Student: The target is phosphoglycolate phosphatase from Acidobacteriota: MPLCFDLDGTLGSFGGGYLLLRETLAEAWGSPVERADLESCAGSTDWEIVDELHRARFGRGLGENDYAAFESACLAKFERTFHPEGRAPLPHAGLIEGLRLLLDRGHELWLVSGNTPKVLDFKAEALKLDPRIHRLGSLPHHDRAGLIRHALERGPAPDLYAGDRPHDRDAAAQAGVPFLAVGDAVPGPHPILAPHAEAEALVETIERLLHGWRPSPTAS

The starting design is a 90-residue minibinder: MLSVERLLEKNGKDAELRLAGEKYGAVVFTNVPEEAAKKIRALGLKLATYFEEPGTGNYFLSMEKMPLEELEKYEKKLKEALKILEEAKQ

The two are predicted to dock like this:
Amino acid sequence: MPLCFDLDGTLGSFGGGYLLLRETLAEAWGSPVERADLESCAGSTDWEIVDELHRARFGRGLGENDYAAFESACLAKFERTFHPEGRAPLPHAGLIEGLRLLLDRGHELWLVSGNTPKVLDFKAEALKLDPRIHRLGSLPHHDRAGLIRHALERGPAPDLYAGDRPHDRDAAAQAGVPFLAVGDAVPGPHPILAPHAEAEALVETIERLLHGWRPSPTAS
Amino acid sequence: MLSVERLLEKNGKDAELRLAGEKYGAVVFTNVPEEAAKKIRALGLKLATYFEEPGTGNYFLSMEKMPLEELEKYEKKLKEALKILEEAKQ
């Protein structure tokens, strides 16, 4: 029933986001955080990344109060960087309109993202995403598959997870959810949708995939 | 009538020009066997979507919607795609 989508690289992009995360941590911890530090992390969500780096530096896991402080500081950097007189996000406009069409056709939509919840809200607002889309950001103690499964606890299993990176495909597989790739960055046999596809192409792709994955009801 | 429009009318089994208003269109391929789909994708058509209809062994491919005058520039590649489809049915 629910259709789950990643945000970054799938619905649009916020250039320089890793730099803002690094600066936030460096300011909080009083020492530099390098690109290589982030790239060495096993996890792909903000909770996982910050928790891994915290363990590496301080010998213990990230506290939820420290995560909340990170979220607030990171949000401030995004707000200062992405505003009408500053840097603009790069939306995948056809896909965003396609989400609105899917909602109008009665689909339930979720953003399931590795961003902290407040940064996710900020990014969704900046891309002008329809407010009917549910939002699930990076919760403490959850990997990406765990976030997808957390959305499942609100109803039947999601019908698909759409994302642009290999970690999205892997998370969908771990959660037992079919995967739709946005763009060409994920190798292997799976459905592919271009980031610049028109709204109607998204709707047709989703509905053809769902029809094929679900047993057809007996005509009555 | 555009040359692409004429081409697809003559060969309109599993390839279709979908018009969007007066100025835009997209070519859509349906019921495409997997090996033919790989060959068609390799032609460099500007695809919006590419996937196997689940469990069927047949692919759906759609070009991005574009101005019709731009679509005309793909005529040679579209002719090749149709040849690939025809050969796959033998």
């Amino acid at each position: 029933m629910p259709l789950c989508f990643d945000l970054d690289g799938t619905l649009g992009s916020f250039g320089g986001g890793y730099l803002l995360l690094r600066e936030t941590l460096a300011e909080a911890w009083g020492s530099p955080v390098e690109r290589a530090d982030l790239e060495s992390c096993a996890g792909s969500t903000d909770w996982e990344i910050v928790d891994e780096l915290h363990r590496a530096r301080f010998g213990r896991g990230l506290g939820e109060n420290d995560y909340a402080a990170f979220e607030s500081a990171c949000l401030a950097k995004f707000e200062r960087t992405f505003h009408p007189e500053g840097r603009a996000p790069l939306p995948h406009a056809g896909l965003i309109e396609g989400l609105r069409l899917l909602l109008d056709r009665g689909h339930e939509l979720w953003l399931v993202s590795g961003n902290t919840p407040k940064v996710l809200d900020f990014k969704a607002e900046a891309l002008k995403l329809d407010p009917r889309i549910h939002r699930l950001g990076s919760l403490p103690h959850h990997d990406r598959a765990g976030l997808i499964r957390h959305a499942l606890e609100r109803g039947p299993a999601p019908d698909l997870y759409a994302g642009d990176r290999p970690h999205d495909r892997d998370a969908a597989a771990q959660a037992g959810v079919p995967f739709l790739a946005v763009g060409d960055a994920v190798p292997g046999p799976h459905p592919i949708l271009a980031p610049h596809a028109e709204a109607e192409a998204l709707v047709e792709t989703i509905e053809r995939l769902l029809h094929g994955w679900r047993p057809s009801p007996t005509a009555s | 009538m555009l040359s692409v429009e004429r081409l697809l009318e003559k060969n309109g089994k599993d390839a279709e020009l979908r018009l969007a208003g007066e100025k835009y269109g997209a070519v859509v391929f349906t019921n495409v066997p997997e090996e033919a789909a790989k060959k068609i994708r390799a032609l460099g058509l500007k695809l919006a979507t590419y996937f196997e209809e689940p469990g069927t062994g047949n692919y759906f491919l759609s070009m991005e919607k574009m101005p019709l005058e731009e679509l005309e520039k793909y005529e040679k590649k579209l002719k090749e795609a149709l040849k690939i489809l025809e050969e796959a049915k033998q």

Where do they meet?

Tutor: Every structure and binding effect here is predicted, not measured. The site is a helix near the target's C-terminus and the loop before it. On the binder's third strand, Ala48 and Tyr50 form backbone hydrogen bonds with target Ala194 and Ile192. Binder Phe51, Pro54 and Phe60 lie against the helix, while binder Arg18, Arg41 and Glu53 form salt bridges with target Glu204, Asp184 and Arg208, respectively.

Student: In the first trial, would Glu53→Arg/Lys65→Tyr help or hurt the interaction?

Tutor: Hurt, badly, by prediction. Binder Glu53 pairs with target Arg208, and Lys65 rests against target Glu198. With both loop residues replaced, the binder cannot be placed reliably. Arginine facing arginine could repel, but the two mutations' effects cannot be separated here.

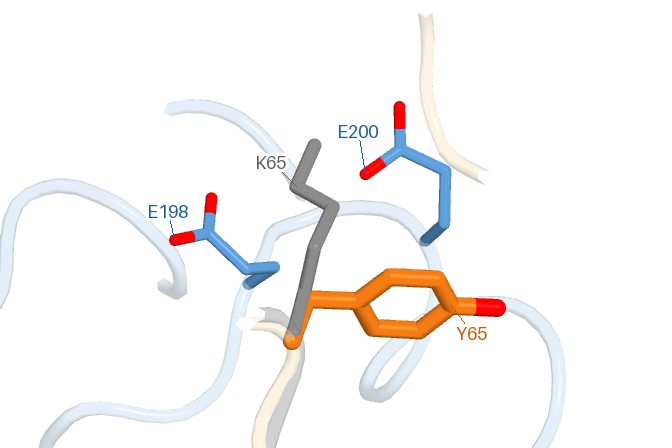
Lys65→Tyr laid onto the earlier pose near target Glu198 and Glu200, with the old side chain gray, the new one orange and target residues blue. Only one of the repeated predictions is pictured each time, with dashes for its possible hydrogen bonds; the text goes by what most predictions agree on, which may be fewer bonds.

Student: Tell me what Ala48→Phe does to affinity.

Tutor: It lowers predicted affinity sharply. Ala48 sits against target Ala197 while its backbone bonds to target Ala194, and the variant has no dependable binding mode. A bulky ring probably cannot fit where the chains come so close.

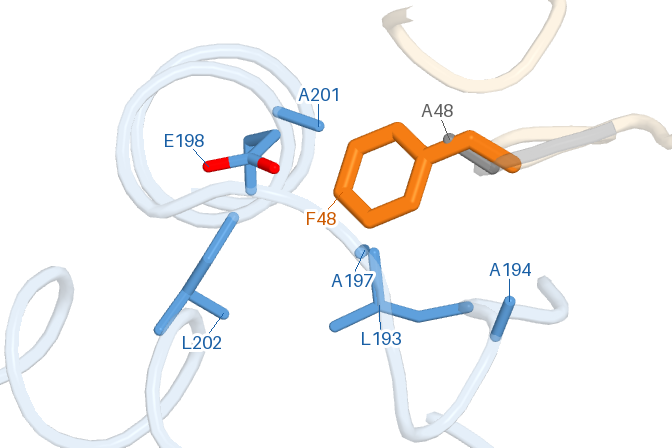
Ala48→Phe overlaid on the earlier pose, with target residues including Ala194, Ala197 and Ala201.

Student: Give me a call on Arg18→Asn: keep, cut, or indifferent?

Tutor: Cut; modelled binding worsens greatly. Arg18, on the first strand, bridges to target Glu204, though it also lies near the positive target Arg208. With asparagine, the binder's placement becomes uncertain, plausibly because a short, neutral amide cannot replace that bridge.

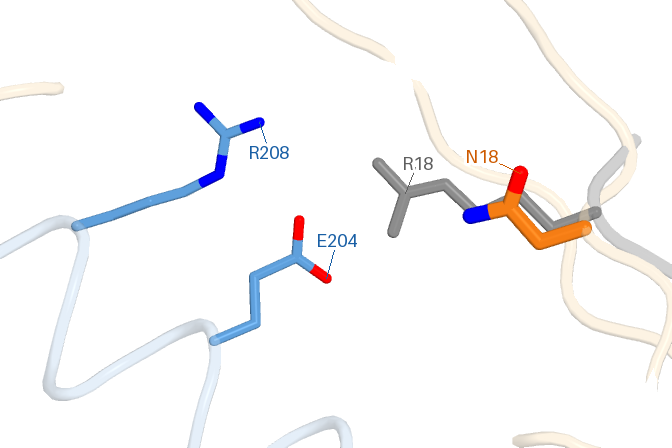
Arg18→Asn beside target Glu204 and Arg208.

Student: Is the Leu2→Ser/Glu64→Ala variant an upgrade or a downgrade?

Tutor: A predicted upgrade, and it becomes the running best. Both positions are in loops. Position 2 has no stable target contact before or after. Glu64 grazes target Ala194 and His196, and alanine grazes only His196. These contacts don't explain the gain, and neither mutation can be credited alone.

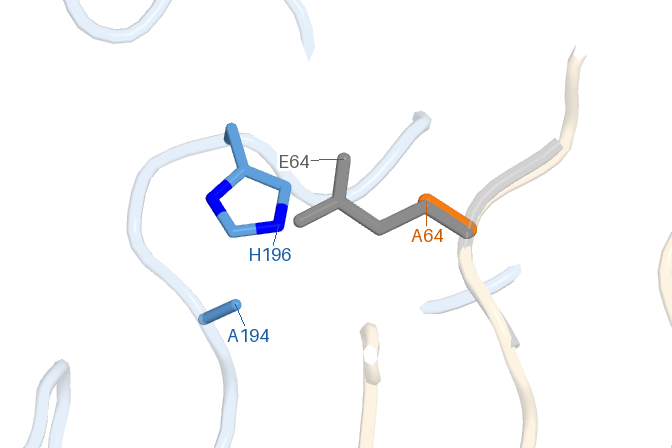
Glu64→Ala near target Ala194 and His196.

Student: Is binding impaired by adding Thr49→Ala?

Tutor: Not at all; it's predicted to be enhanced, so the mutation carries forward. This third-strand threonine hydrogen-bonds to target Ile192 and Thr205 in the starting design, but only brushes them in the running best. Alanine lightly touches both, plus target Leu193. A smaller side chain may fit more easily, with no poorly satisfied hydroxyl to bury.

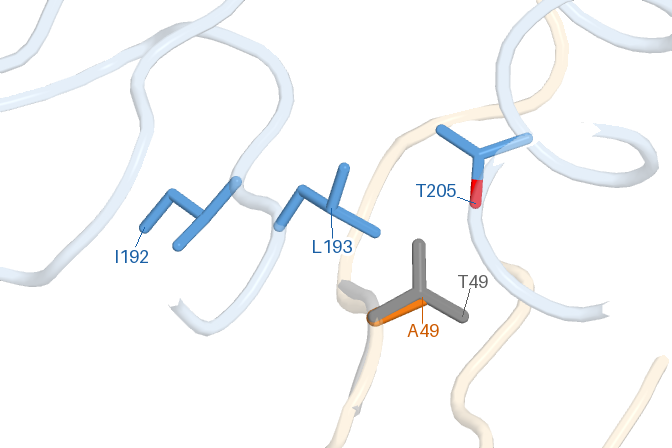
Thr49→Ala among target Ile192, Leu193 and Thr205.

Student: Would Ala48→Ile/Tyr50→Thr help or hurt?

Tutor: Hurt, with a large computed loss. Both backbone hydrogen bonds survive, but Ile48 leans on target Ala194 and His196 instead of Ala197, and Thr50 lacks tyrosine's packing against target Ile192. The binder shifts, losing its Arg41 bridge to target Asp184 and its Lys46 and Leu47 contacts with target His196. Either crowding at 48 or lost packing at 50 could contribute.

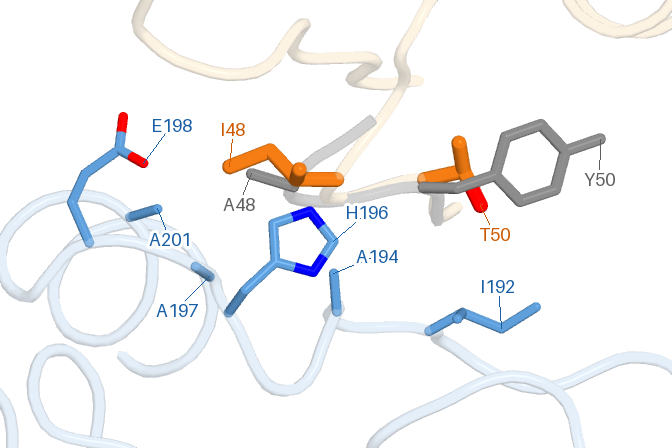
Ala48→Ile/Tyr50→Thr with target residues including Ile192, Ala194, His196 and Ala197.

Student: What does Thr30→Asp do to affinity?

Tutor: It leaves predicted affinity about unchanged, so threonine stays. Thr30, in a loop, has no lasting target contact, whereas aspartate forms a salt bridge with target Arg208. That arginine already has binder Glu53 as a partner, so another bridge may barely repay the cost of shedding water.

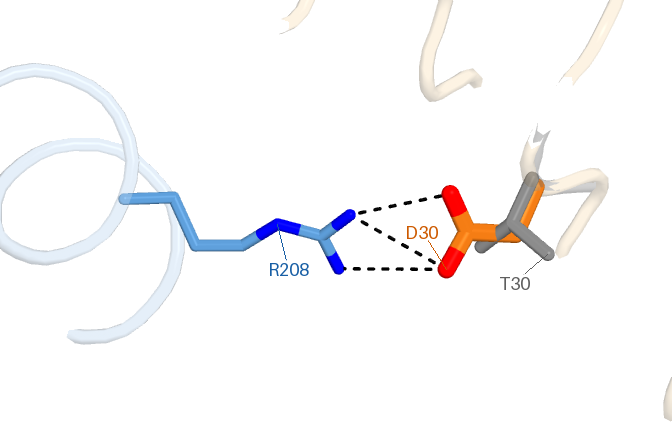
Thr30→Asp beside target Arg208.

Student: Your call on Tyr50→Gly: keep, cut, or indifferent?

Tutor: Cut; binding is expected to be far weaker. Glycine retains the backbone bond to target Ile192 but loses the packing against it. Binder Arg41 also loses target Asp184, although binder Lys65 gains a bridge to target Glu200. The ring probably helps seat the strand, and glycine's flexibility may loosen it further.

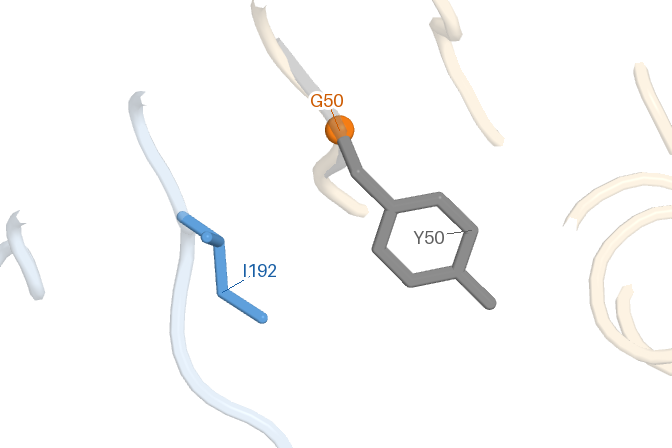
Tyr50→Gly next to target Ile192.

Student: For binding, is Ala49→Val an upgrade or a downgrade?

Tutor: A downgrade, as modelled. Valine keeps alanine's light contacts with target Ile192, Leu193 and Thr205 and adds one with Ala201, but binder Leu47 loses its backbone hydrogen bond to target His196. Both valine and threonine branch close to the backbone and trail alanine, which suggests that space is tight.

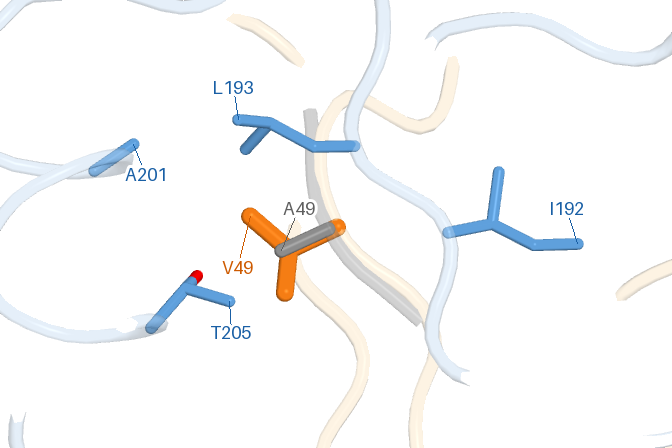
Ala49→Val among target Ile192, Leu193, Ala201 and Thr205.

Student: Is binding impaired by Lys65→Asn?

Tutor: Yes, impaired, in the prediction. This loop lysine lies against target Glu198, which asparagine hardly reaches. Lysine's length and positive charge probably both suit that acidic neighbor.

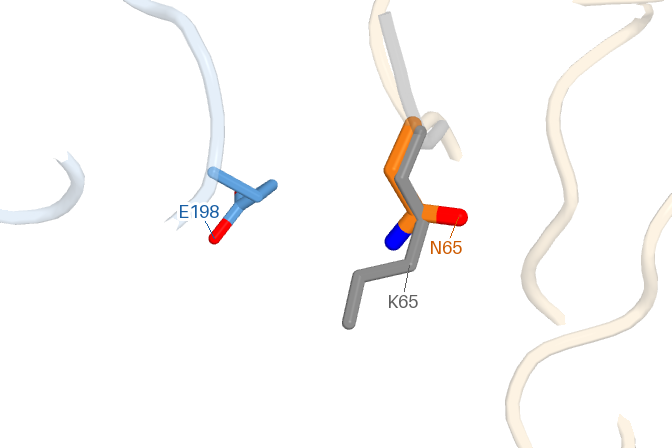
Lys65→Asn near target Glu198.

Student: Would Phe60→Glu help or hurt the interaction?

Tutor: It is predicted to hurt severely. Phe60, on the fourth strand, packs against target Glu204 and Arg208, and with glutamate no convincing complex emerges. Charged side chains have hydrocarbon stems that a ring can cover. Glutamate likely gives up that cover and may repel Glu204.

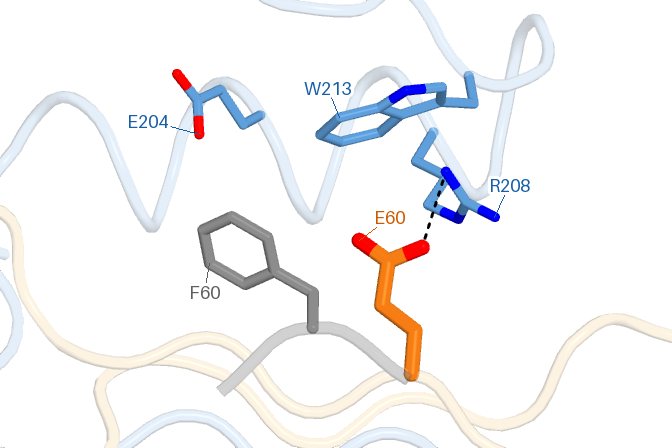
Phe60→Glu with target Glu204, Arg208 and Trp213.

Student: Tell me what Ser62→Arg does to affinity.

Tutor: It raises computed affinity, giving a new running best. Ser62, also on the fourth strand, makes no consistent target contact. Arginine bridges to target Glu198 and Glu204 and lies against Ala201, while binder Lys65 gains a backbone hydrogen bond to Glu198. A long, positive side chain seems well suited to crossing the gap to this acidic patch.

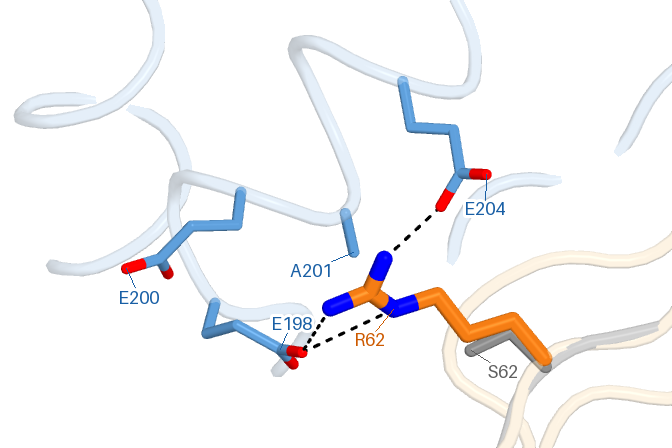
Ser62→Arg with target Glu198, Glu200, Ala201 and Glu204.

Student: Keep, cut, or indifferent on Arg41→Tyr?

Tutor: Indifferent; predicted binding is flat, and arginine stays. On the binder's second helix, a salt bridge with target Asp184 gives way to glancing contacts with Asp184 and Ile192. The bridge looks dispensable, so its loss alone probably doesn't explain the earlier trials that change Tyr50.

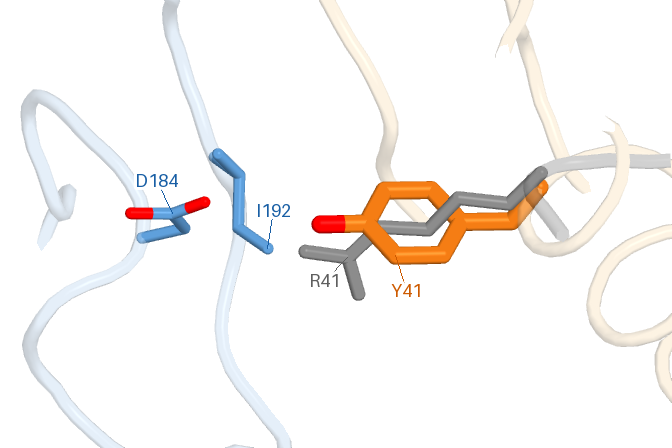
Arg41→Tyr near target Asp184 and Ile192.

Student: Is Glu53→Gln an upgrade or a downgrade?

Tutor: A steep predicted downgrade. Glutamine has nearly glutamate's shape but cannot form its salt bridge with target Arg208, and the variant finds no reliable position on the target. That points to the negative charge as important, consistent with the trial that puts arginine here.

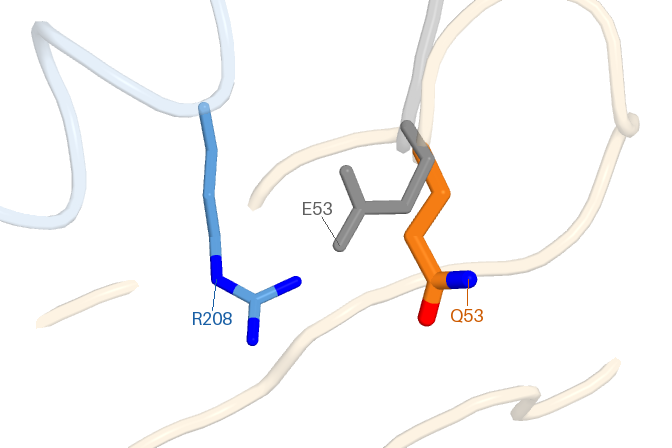
Glu53→Gln superimposed on the earlier pose beside target Arg208.

Student: Does Phe51→His impair binding?

Tutor: Yes, heavily, as modelled. From the third strand, Phe51 nestles among target Pro191, Thr205, Arg208 and Leu209. With histidine, the complex is uncertain. Its smaller, more polar ring is probably a poor match for that largely nonpolar packing.

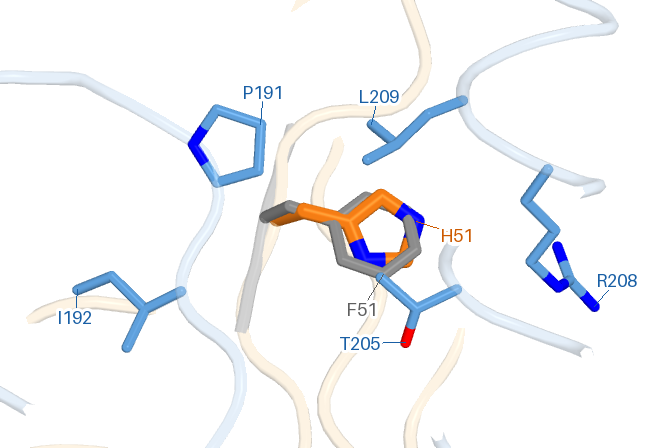
Phe51→His laid onto the earlier pose among target Pro191, Ile192, Thr205, Arg208 and Leu209.

Student: Would Phe51→Trp help or hurt?

Tutor: Hurt, again by a wide predicted margin. No trustworthy arrangement replaces phenylalanine's packing. Tryptophan may simply be too large, and together with histidine it suggests a pocket that needs more than just an aromatic ring.

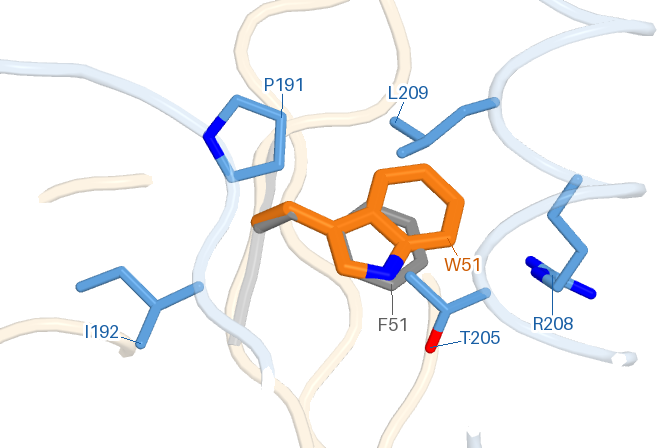
Phe51→Trp among target Pro191, Ile192, Thr205, Arg208 and Leu209.

Student: What does Met63→Lys/Ala64→Arg do to affinity?

Tutor: It lowers expected affinity greatly. Met63, on the fourth strand, skims target Glu198, and Ala64 skims target His196 and Glu198. The variant cannot be placed with confidence, which such faint contacts don't explain. Losing methionine might disturb the binder's own packing, but neither mutation is tested alone.

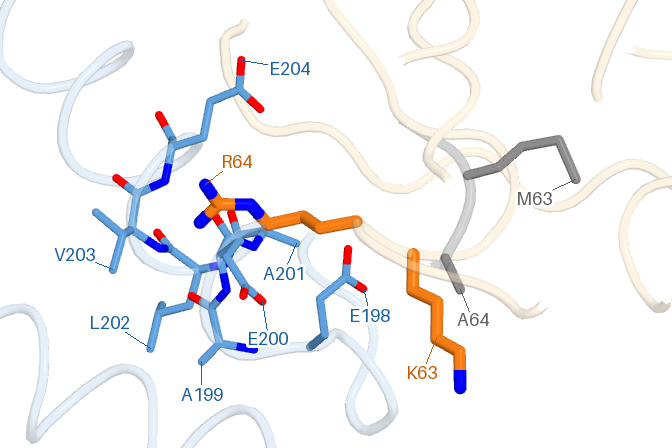
Met63→Lys/Ala64→Arg overlaid on the earlier pose beside target residues Glu198 through Glu204.

Student: Which design is best overall?

Tutor: The one carrying Leu2→Ser/Thr49→Ala/Ser62→Arg/Glu64→Ala. It is predicted to bind far better than the start, with a confidently modelled interface.

Its sequence is: MSSVERLLEKNGKDAELRLAGEKYGAVVFTNVPEEAAKKIRALGLKLAAYFEEPGTGNYFLRMAKMPLEELEKYEKKLKEALKILEEAKQ

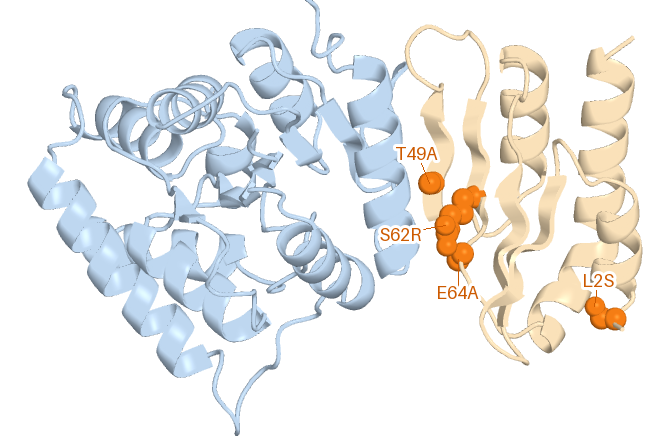
The whole final complex, with the target pale blue, the binder pale orange and side chains that differ from the start as orange spheres.

Student: So what does this target want from a binder?

Tutor: The predictions favor a strand whose backbone pairs with target Ile192 and Ala194, with small alanines at binder positions 48 and 49 and a tyrosine at 50 to cover Ile192. Against the target helix, they favor phenylalanines at 51 and 60. Binder Pro54 packs there too, though no trial tests it.

They also favor precisely placed charges: binder Glu53 for target Arg208, and the long, positive Arg18, Arg62 and Lys65 for the patch around target Glu198 and Glu204. Salt bridges are not equally valuable, since adding one at binder position 30 or removing one at 41 changes little.

What they disfavor is bulk at binder positions 48 and 49, stripping the ring from 50 or 60, swapping the ring at 51 for histidine or tryptophan, neutralizing 53, and short, neutral replacements at 18 or 65. Nor do they reward positive charge merely for being near the acidic patch, as the paired mutations at 63 and 64 show.